# Replacements in a minibinder against ribonuclease P protein component

The target was the ribonuclease P protein component of Spirochaetes bacterium DG_61.

Target sequence: MHGKKGEIFSRKERIGKQEDIKRLFERGSRYHSKQYTLILLENDLDRLRLAVSMRRKIGGSAVRNYEKRVCREFFRREQGRFGKGFDVLIIVKERTDNFHSSYAALRGLFNRGFHSYLTVHET

Starting binder sequence: MTEAEKIVASILEDMFILVQILDDDDEKVLYNLLEEFKENGIEAARKLVEEFKKEYVGAGLELIYKLFEKMFKELTEEEFSEVADKTISFIEQ

Modelled complex:
């Protein structure tokens, strides 16, 4: 069914966010664990930026908000370890059972991802 | 892995990531295109992709169209069916 252009696809705020996610999907380096996928892409900024994505079917709004908070808290605590100049996408694939184990999973994934990225992209 | 197996694996990874980052409207478009393939075959899916490209715009949709064009170009019908079945199963779980 064809919907109205303005309601479905022409909103400027969607285009802006979608363009950031599009670049990450198309150009980013991907690293996987059971609970998370990490996608890294160099940016021209002097900072790290974070996006968190997950399917709506992972849970209701409370569950999804909690999963975002787990990722954001990890990022807040750990971003100094990973340098600058990256856009970072975390895809949450499974719910968190306990904060500590998810935090450790993120830390392991970020360590592997950034190490692999920097090794592959050296001249 | 053979080159064909690498291509299928790469496309499946793209599909699974795409399902996890699309908004609800764009996921529905993806689902409809895969179902069209399953119901009516690859040429019907190709025609529906071309119709959707004329009617719908957006960054997420561009990713869907590009991935379908890659599939039309690089996959046999059997490989396309494998990708479609696994992606639909993932969407529906």
């Amino acid at each position: 069914m064809h919907g109205k252009k303005g309601e479905i696809f022409s909103r400027k705020e969607r285009i802006g966010k979608q363009e950031d996610i599009k670049r990450l999907f198309e150009r980013g380096s991907r690293y996987h664990s059971k609970q998370y996928t990490l996608i890294l892409l160099e940016n021209d900024l002097d900072r790290l930026r974070l996006a968190v994505s997950m399917r709506r079917k992972i849970g209701g709004s409370a569950v999804r908000n909690y999963e975002k908070r787990v990722c954001r808290e990890f990022f807040r605590r750990e971003q100094g370890r990973f340098g600058k100049g990256f856009d970072v996408l975390i895809i949450v694939k499974e719910r968190t059972d306990n904060f500590h184990s998810s935090y450790a999973a993120l830390r392991g994934l970020f360590n592997r991802g950034f190490h692999s990225y920097l090794t592959v992209h050296e001249t | 892995m053979t080159e064909a197996e690498k291509i299928v694996a790469s496309i499946l990874e793209d599909m699974f990531i795409l399902v996890q980052i699309l908004d609800d409207d764009d996921e529905k478009v993806l689902y409809n295109l895969l179902e069209e393939f399953k119901e009516n075959g690859i040429e019907a899916a190709r025609k529906l992709v071309e119709e959707f490209k004329k009617e719908y715009v957006g960054a997420g949709l561009e990713l869907i169209y590009k991935l379908f064009e890659k599939m039309f170009k690089e996959l046999t019908e059997e490989e396309f069916s494998e990708v479609a079945d696994k992606t639909i199963s993932f969407i529906e779980q």

All structures were predicted, and binding changes were judged from the model's scoring of the interface, not by experiment.

## Leu18→Arg and Ile21→Gln

The mutant combining Leu18→Arg and Ile21→Gln ranked far lower than its parent, the starting design. Both original residues, on binder helix 1, had rested against target Phe25, and binder Ile21 had also touched target Ile21 and Ile91. No reliable complex was predicted, plausibly because polar groups suited this hydrophobic patch poorly, though neither replacement was tested alone.

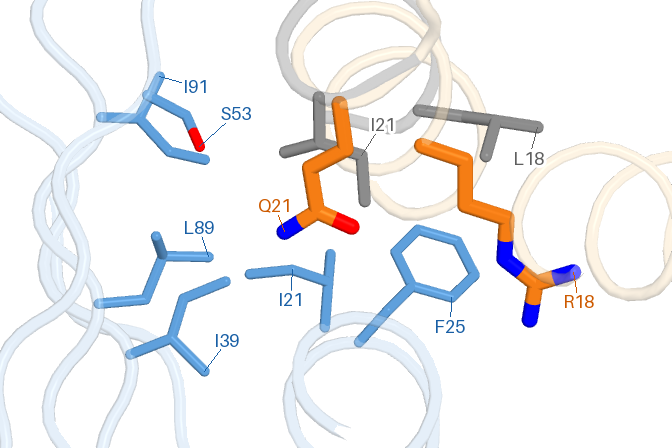
Leu18→Arg and Ile21→Gln overlaid on the parent pose, with old side chains gray, new ones orange and target residues, including Ile21, Phe25 and Ile91, blue. Each close-up shows one of several predicted models, with close polar atoms joined by dashes; only those that persist from model to model count as bonds in the text.

## Val19→Glu and Glu55→Thr

The predicted effect of Val19→Glu with Glu55→Thr was strongly negative. Val19 had lain against target Arg55, whereas binder Glu55, in helix 3, had no stable target contact. Glutamate might have paired with the arginine, but the model could not place the mutant with confidence. Lost nonpolar contact or a disturbed helix 3 could have been responsible.

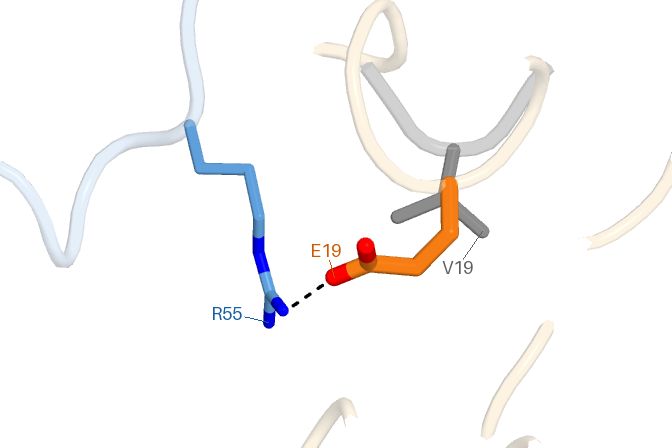
Val19→Glu beside target Arg55.

## Ile17→Arg

Ile17→Arg ranked far worse and yielded no dependable binding mode. The isoleucine had packed against target Phe25 and Arg30. Arginine probably both spoiled this nonpolar fit and brought a positive charge too near Arg30.

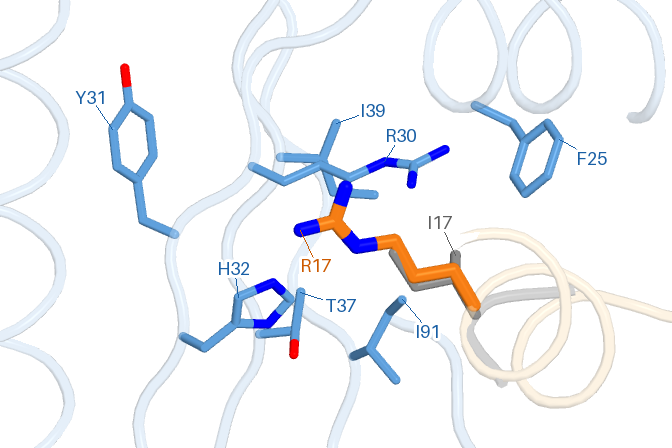
Ile17→Arg overlaid on the parent pose, near target Phe25, Arg30, Ile39 and Ile91.

## Leu18→Lys and Glu27→Lys

Together, Leu18→Lys and Glu27→Lys were greatly inferior by the score, and the pose became uncertain. Leu18 had covered target Phe25, and Glu27, in helix 2, had formed a salt bridge with target Arg55. Either charging the hydrophobic contact or turning attraction into repulsion could have accounted for the loss.

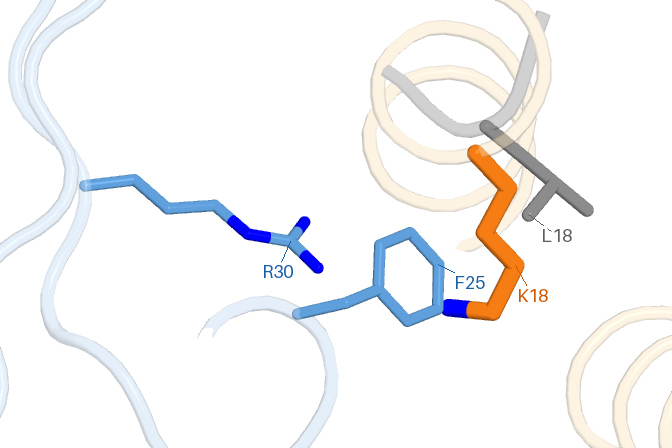
Leu18→Lys overlaid on the parent pose, with target Phe25 and Arg30.

## Glu13→Asp and Gln20→Ser

The mutant carrying Glu13→Asp and Gln20→Ser ranked higher and became the parent. Asp13 kept the salt bridge to target Arg30 but lacked the glutamate's hydrogen bond to His32. Gln20 had packed against target Arg55 and Ile91; Ser20 touched Met54 and Ile91 and formed a backbone-to-backbone hydrogen bond with Met54.

The pose shifted, bringing binder Ile17 onto target Ile39. Binder Val19 and Ile91 lost their contacts with target Arg55, and binder Ile21 left target Ile91. Shorter side chains may have let helix 1 settle closer, but their contributions were not separated.

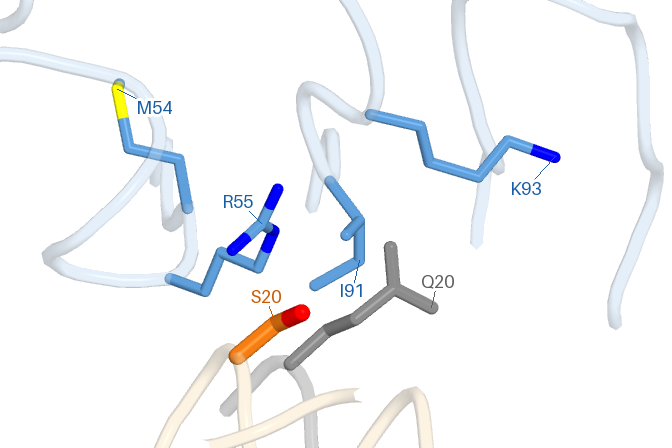
Gln20→Ser among target Met54, Arg55 and Ile91.

## Asp13→Thr

Asp13→Thr had a large negative predicted effect, leaving no credible pose. Neutral threonine could not reproduce the salt bridge to target Arg30 that both aspartate and glutamate had made, suggesting that the charge mattered here.

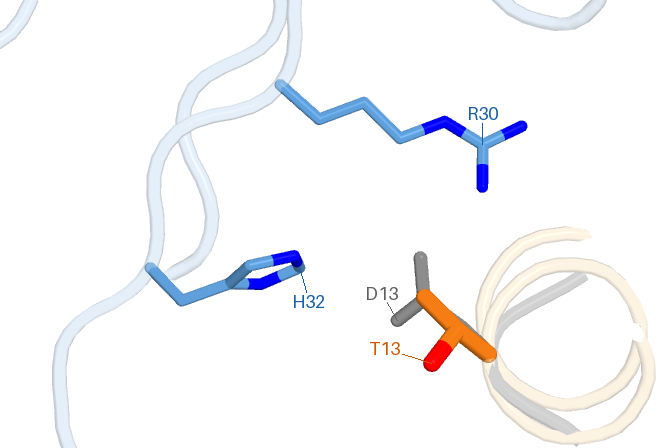
Asp13→Thr overlaid on the parent pose, near target Arg30 and His32.

## Asp13→Ser and Leu63→Ala

Pairing Asp13→Ser with Leu63→Ala gave a much lower-ranking mutant that could not be docked reliably. Serine again removed the charge facing target Arg30, and alanine shortened a helix 4 side chain that had lain across target Lys22, Phe25 and Glu26. Given the threonine result, the first replacement might have sufficed, so the importance of Leu63 remained unresolved.

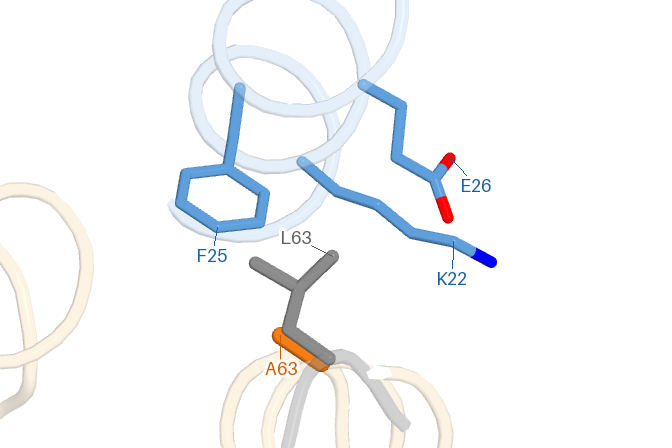
Leu63→Ala overlaid on the parent pose, facing target Lys22, Phe25 and Glu26.

## Asp14→Phe and Glu92→Arg

With Asp14→Phe and Glu92→Arg, the design ranked much worse and its placement was unreliable. Asp14 had touched target Phe25 and paired with Arg30, while Glu92, in helix 5, had a backbone hydrogen bond to target Lys57. Losing a salt bridge, adding a bulky ring or placing a positive charge near Lys57 could each have contributed.

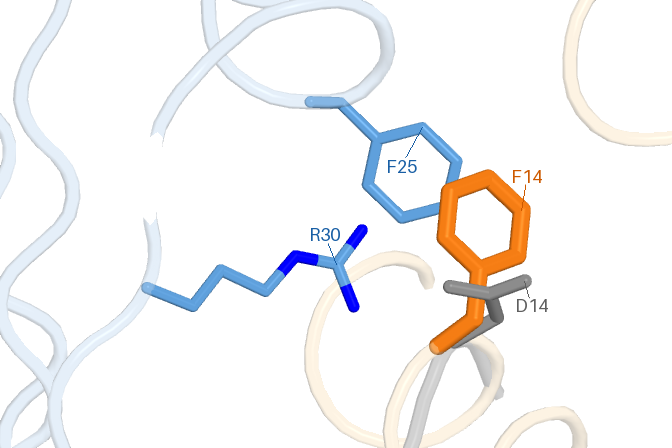
Asp14→Phe overlaid on the parent pose, beside target Phe25 and Arg30.

## Ile21→Thr and Glu36→Asp

Ile21→Thr plus Glu36→Asp proved far inferior by the score. Binder Ile21 had packed against target Ile21 and Phe25, but threonine only grazed target Ser53, Leu89 and Ile91. Binder Ser20 also lost its packing against target Met54. Position 36 had no persistent target contact in either form, making the smaller, more polar residue at 21 the likelier cause.

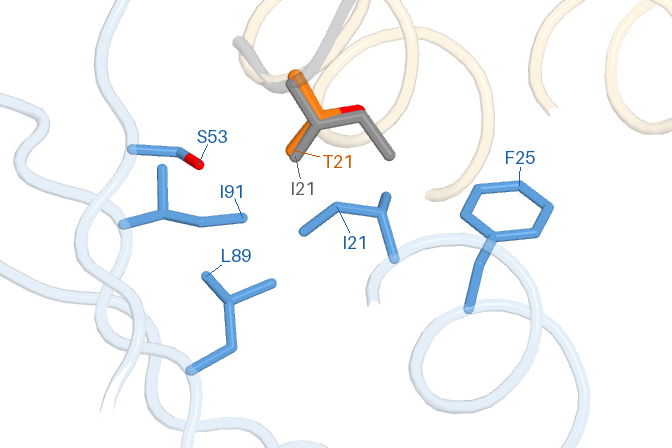
Ile21→Thr among target Ile21, Phe25, Ser53, Leu89 and Ile91.

## Leu48→Ala and Glu92→Trp

The predicted effect of Leu48→Ala and Glu92→Trp was roughly neutral, and neither was kept. Position 48, in helix 3, stayed clear of the target. Trp92 leaned on target Lys57 in place of the earlier backbone hydrogen bond, and in a shifted pose binder Gln93 gained a backbone hydrogen bond to target Arg55. These exchanges may have offset one another.

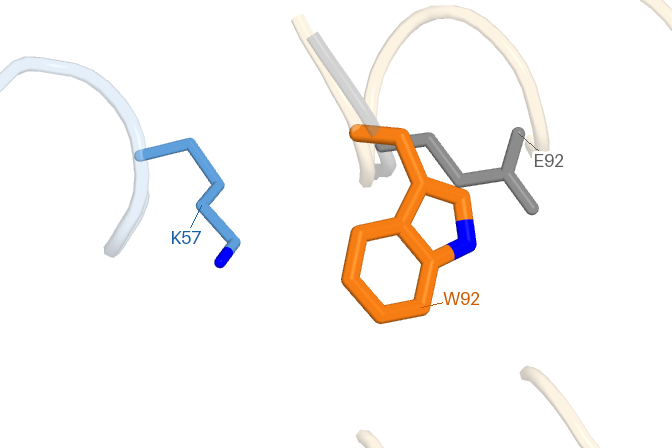
Glu92→Trp beside target Lys57, with the parent overlaid on the new pose.

## Asp26→Glu

Asp26→Glu ranked about level with the parent and was not retained. This helix 2 replacement preserved the charge, and neither side chain engaged the target consistently.

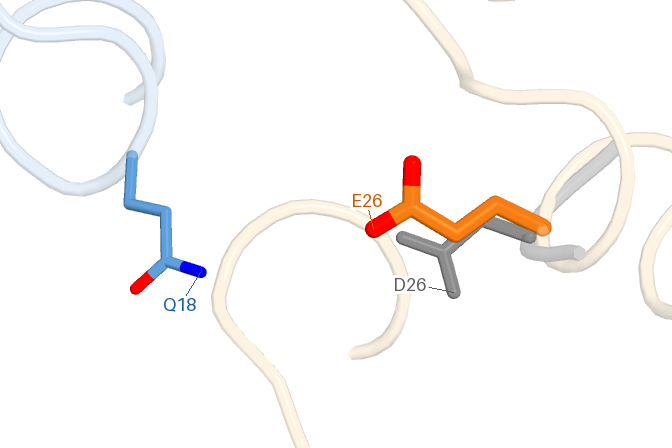
Asp26→Glu with target Gln18.

## Ser20→Ala

Ser20→Ala left the ranking essentially unchanged, so serine stayed. Alanine still packed against target Met54 and Ile91 and also touched Ser53, although the backbone hydrogen bond to Met54 was absent. Small size therefore seemed more important than the hydroxyl group.

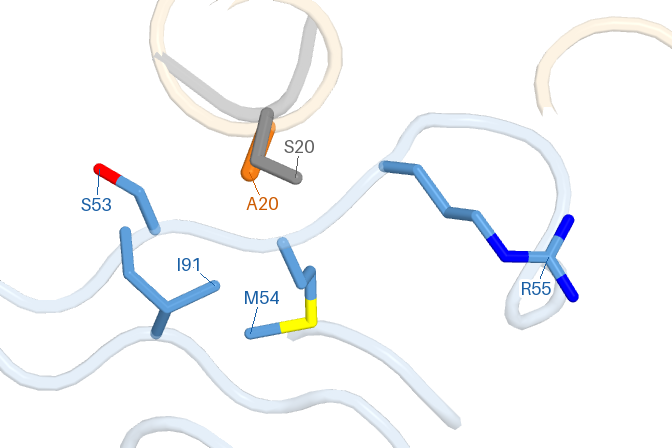
Ser20→Ala among target Ser53, Met54, Arg55 and Ile91.

## Val29→Thr

By the score, Val29→Thr was comparable to the parent and was set aside. Neither of these similarly shaped helix 2 residues held a target contact. Binder Ser20 lost its packing against target Met54 at no evident cost.

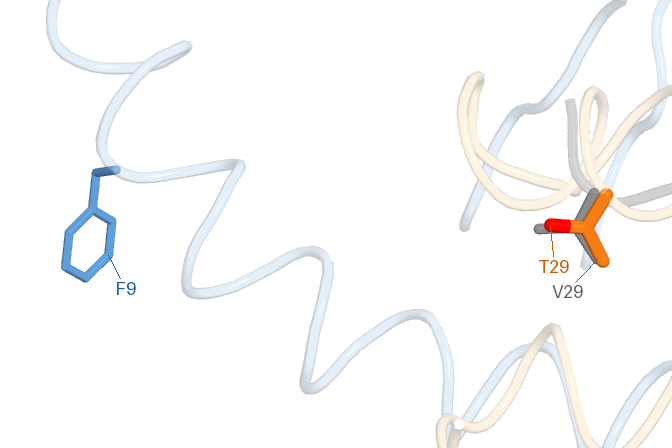
Val29→Thr with target Phe9.

## Ser20→Lys

The Ser20→Lys mutant ranked far lower, with no trustworthy complex. Serine had fitted against target Met54 and Ile91. Because the fairly long glutamine had also been accommodated, length alone was an unlikely explanation; positive charge near target Arg55 and Lys93 probably contributed.

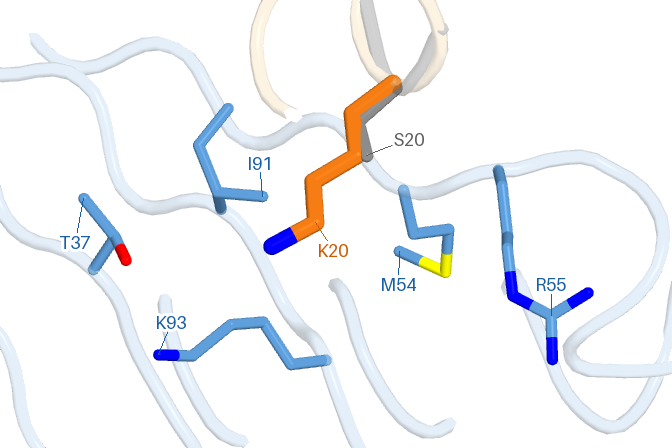
Ser20→Lys overlaid on the parent pose, near target Met54, Arg55, Ile91 and Lys93.

## Asn32→Ala and Gly60→Leu

Asn32→Ala with Gly60→Leu had a strongly positive predicted effect, and both were carried forward. Position 32, in helix 2, made no lasting target contact before or after. In helix 4, Leu60 reached target Gln18 and Lys22, where glycine had offered no stable contact, although binder Ile21 lost its packing against target Ile21 and Phe25. The leucine's added surface was the likelier source of the gain, but both replacements could also have stabilized their helices.

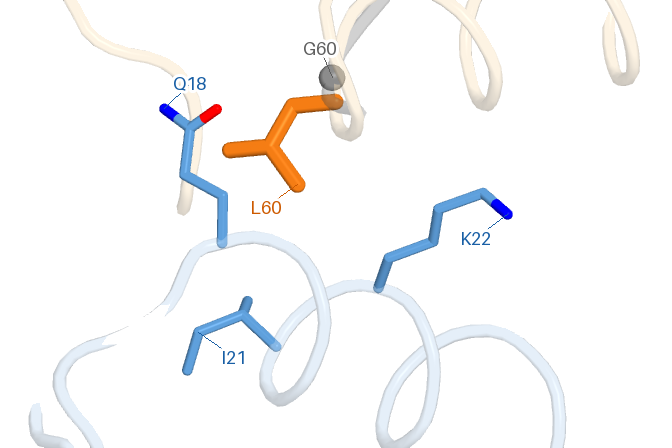
Gly60→Leu facing target Gln18, Ile21 and Lys22.

## Asp23→Glu

Asp23→Glu ranked better than the new parent and was retained. The aspartate, in the loop after helix 1, had paired with target Arg14 in the starting design but no longer did so steadily. Glutamate packed against Arg14 and restored the salt bridge, presumably through its longer reach. Binder Ile21 regained contact with target Ile21, while binder Glu27 lost a salt bridge to target Arg56 and binder Phe90 lost a backbone hydrogen bond to target Arg55.

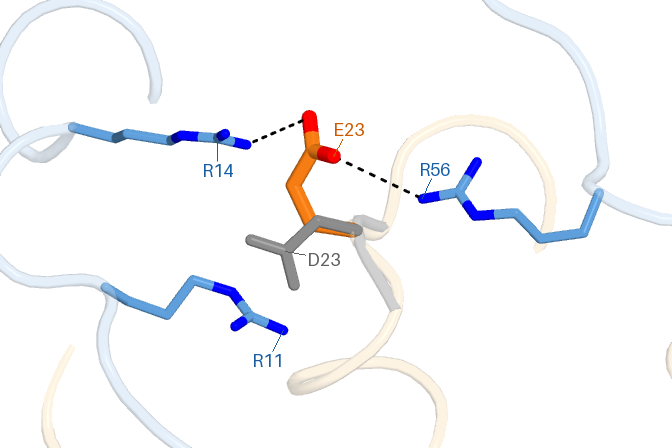
Asp23→Glu near target Arg11, Arg14 and Arg56, with the parent overlaid on the new pose.

## Final design and target preferences

The best design carried Glu13→Asp, Gln20→Ser, Asp23→Glu, Asn32→Ala and Gly60→Leu. It ranked far higher than the starting binder, with a confidently predicted interface.

Final binder sequence: MTEAEKIVASILDDMFILVSILEDDDEKVLYALLEEFKENGIEAARKLVEEFKKEYVGALLELIYKLFEKMFKELTEEEFSEVADKTISFIEQ

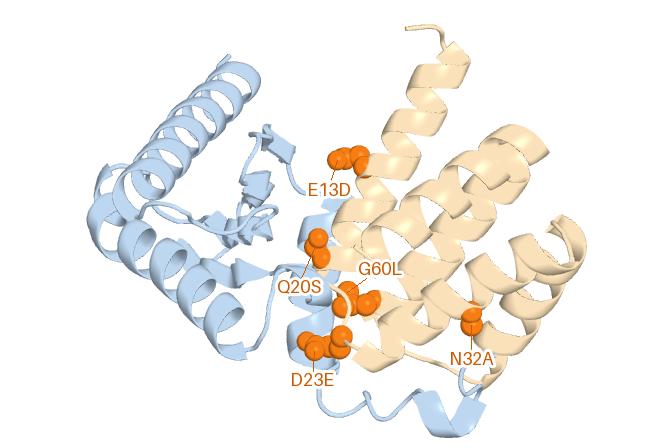
The final complex, with the target pale blue, the binder pale orange and side chains differing from the start as orange spheres.

The predictions favored a hydrophobic center bordered by acidic residues. Binder Ile17, Leu18 and Ile21 together covered target Ile21, Phe25, Ile39 and Ile91. Leu60 and Leu63 extended the packing along the target helix from Gln18 to Glu26. Position 20, against target Met54 and Ile91, suited a small, uncharged residue such as serine or alanine.

Around this center, carboxylates met target arginines: Asp13 and Asp14 at Arg30, Glu23 at Arg14, Asp24 at Arg56, and Asp25 and Asp26 at Arg11. Single replacements supported the charge at 13 and the longer side chain at 23, whereas the bridges from 24 to 26 rested on the modelled structure alone.

The predictions most clearly disfavored positive charge at binder positions 17 and 20 and loss of the acid at 13. Evidence from paired replacements also argued against polar or charged residues at 18 and 21, facing the target's hydrophobic patch.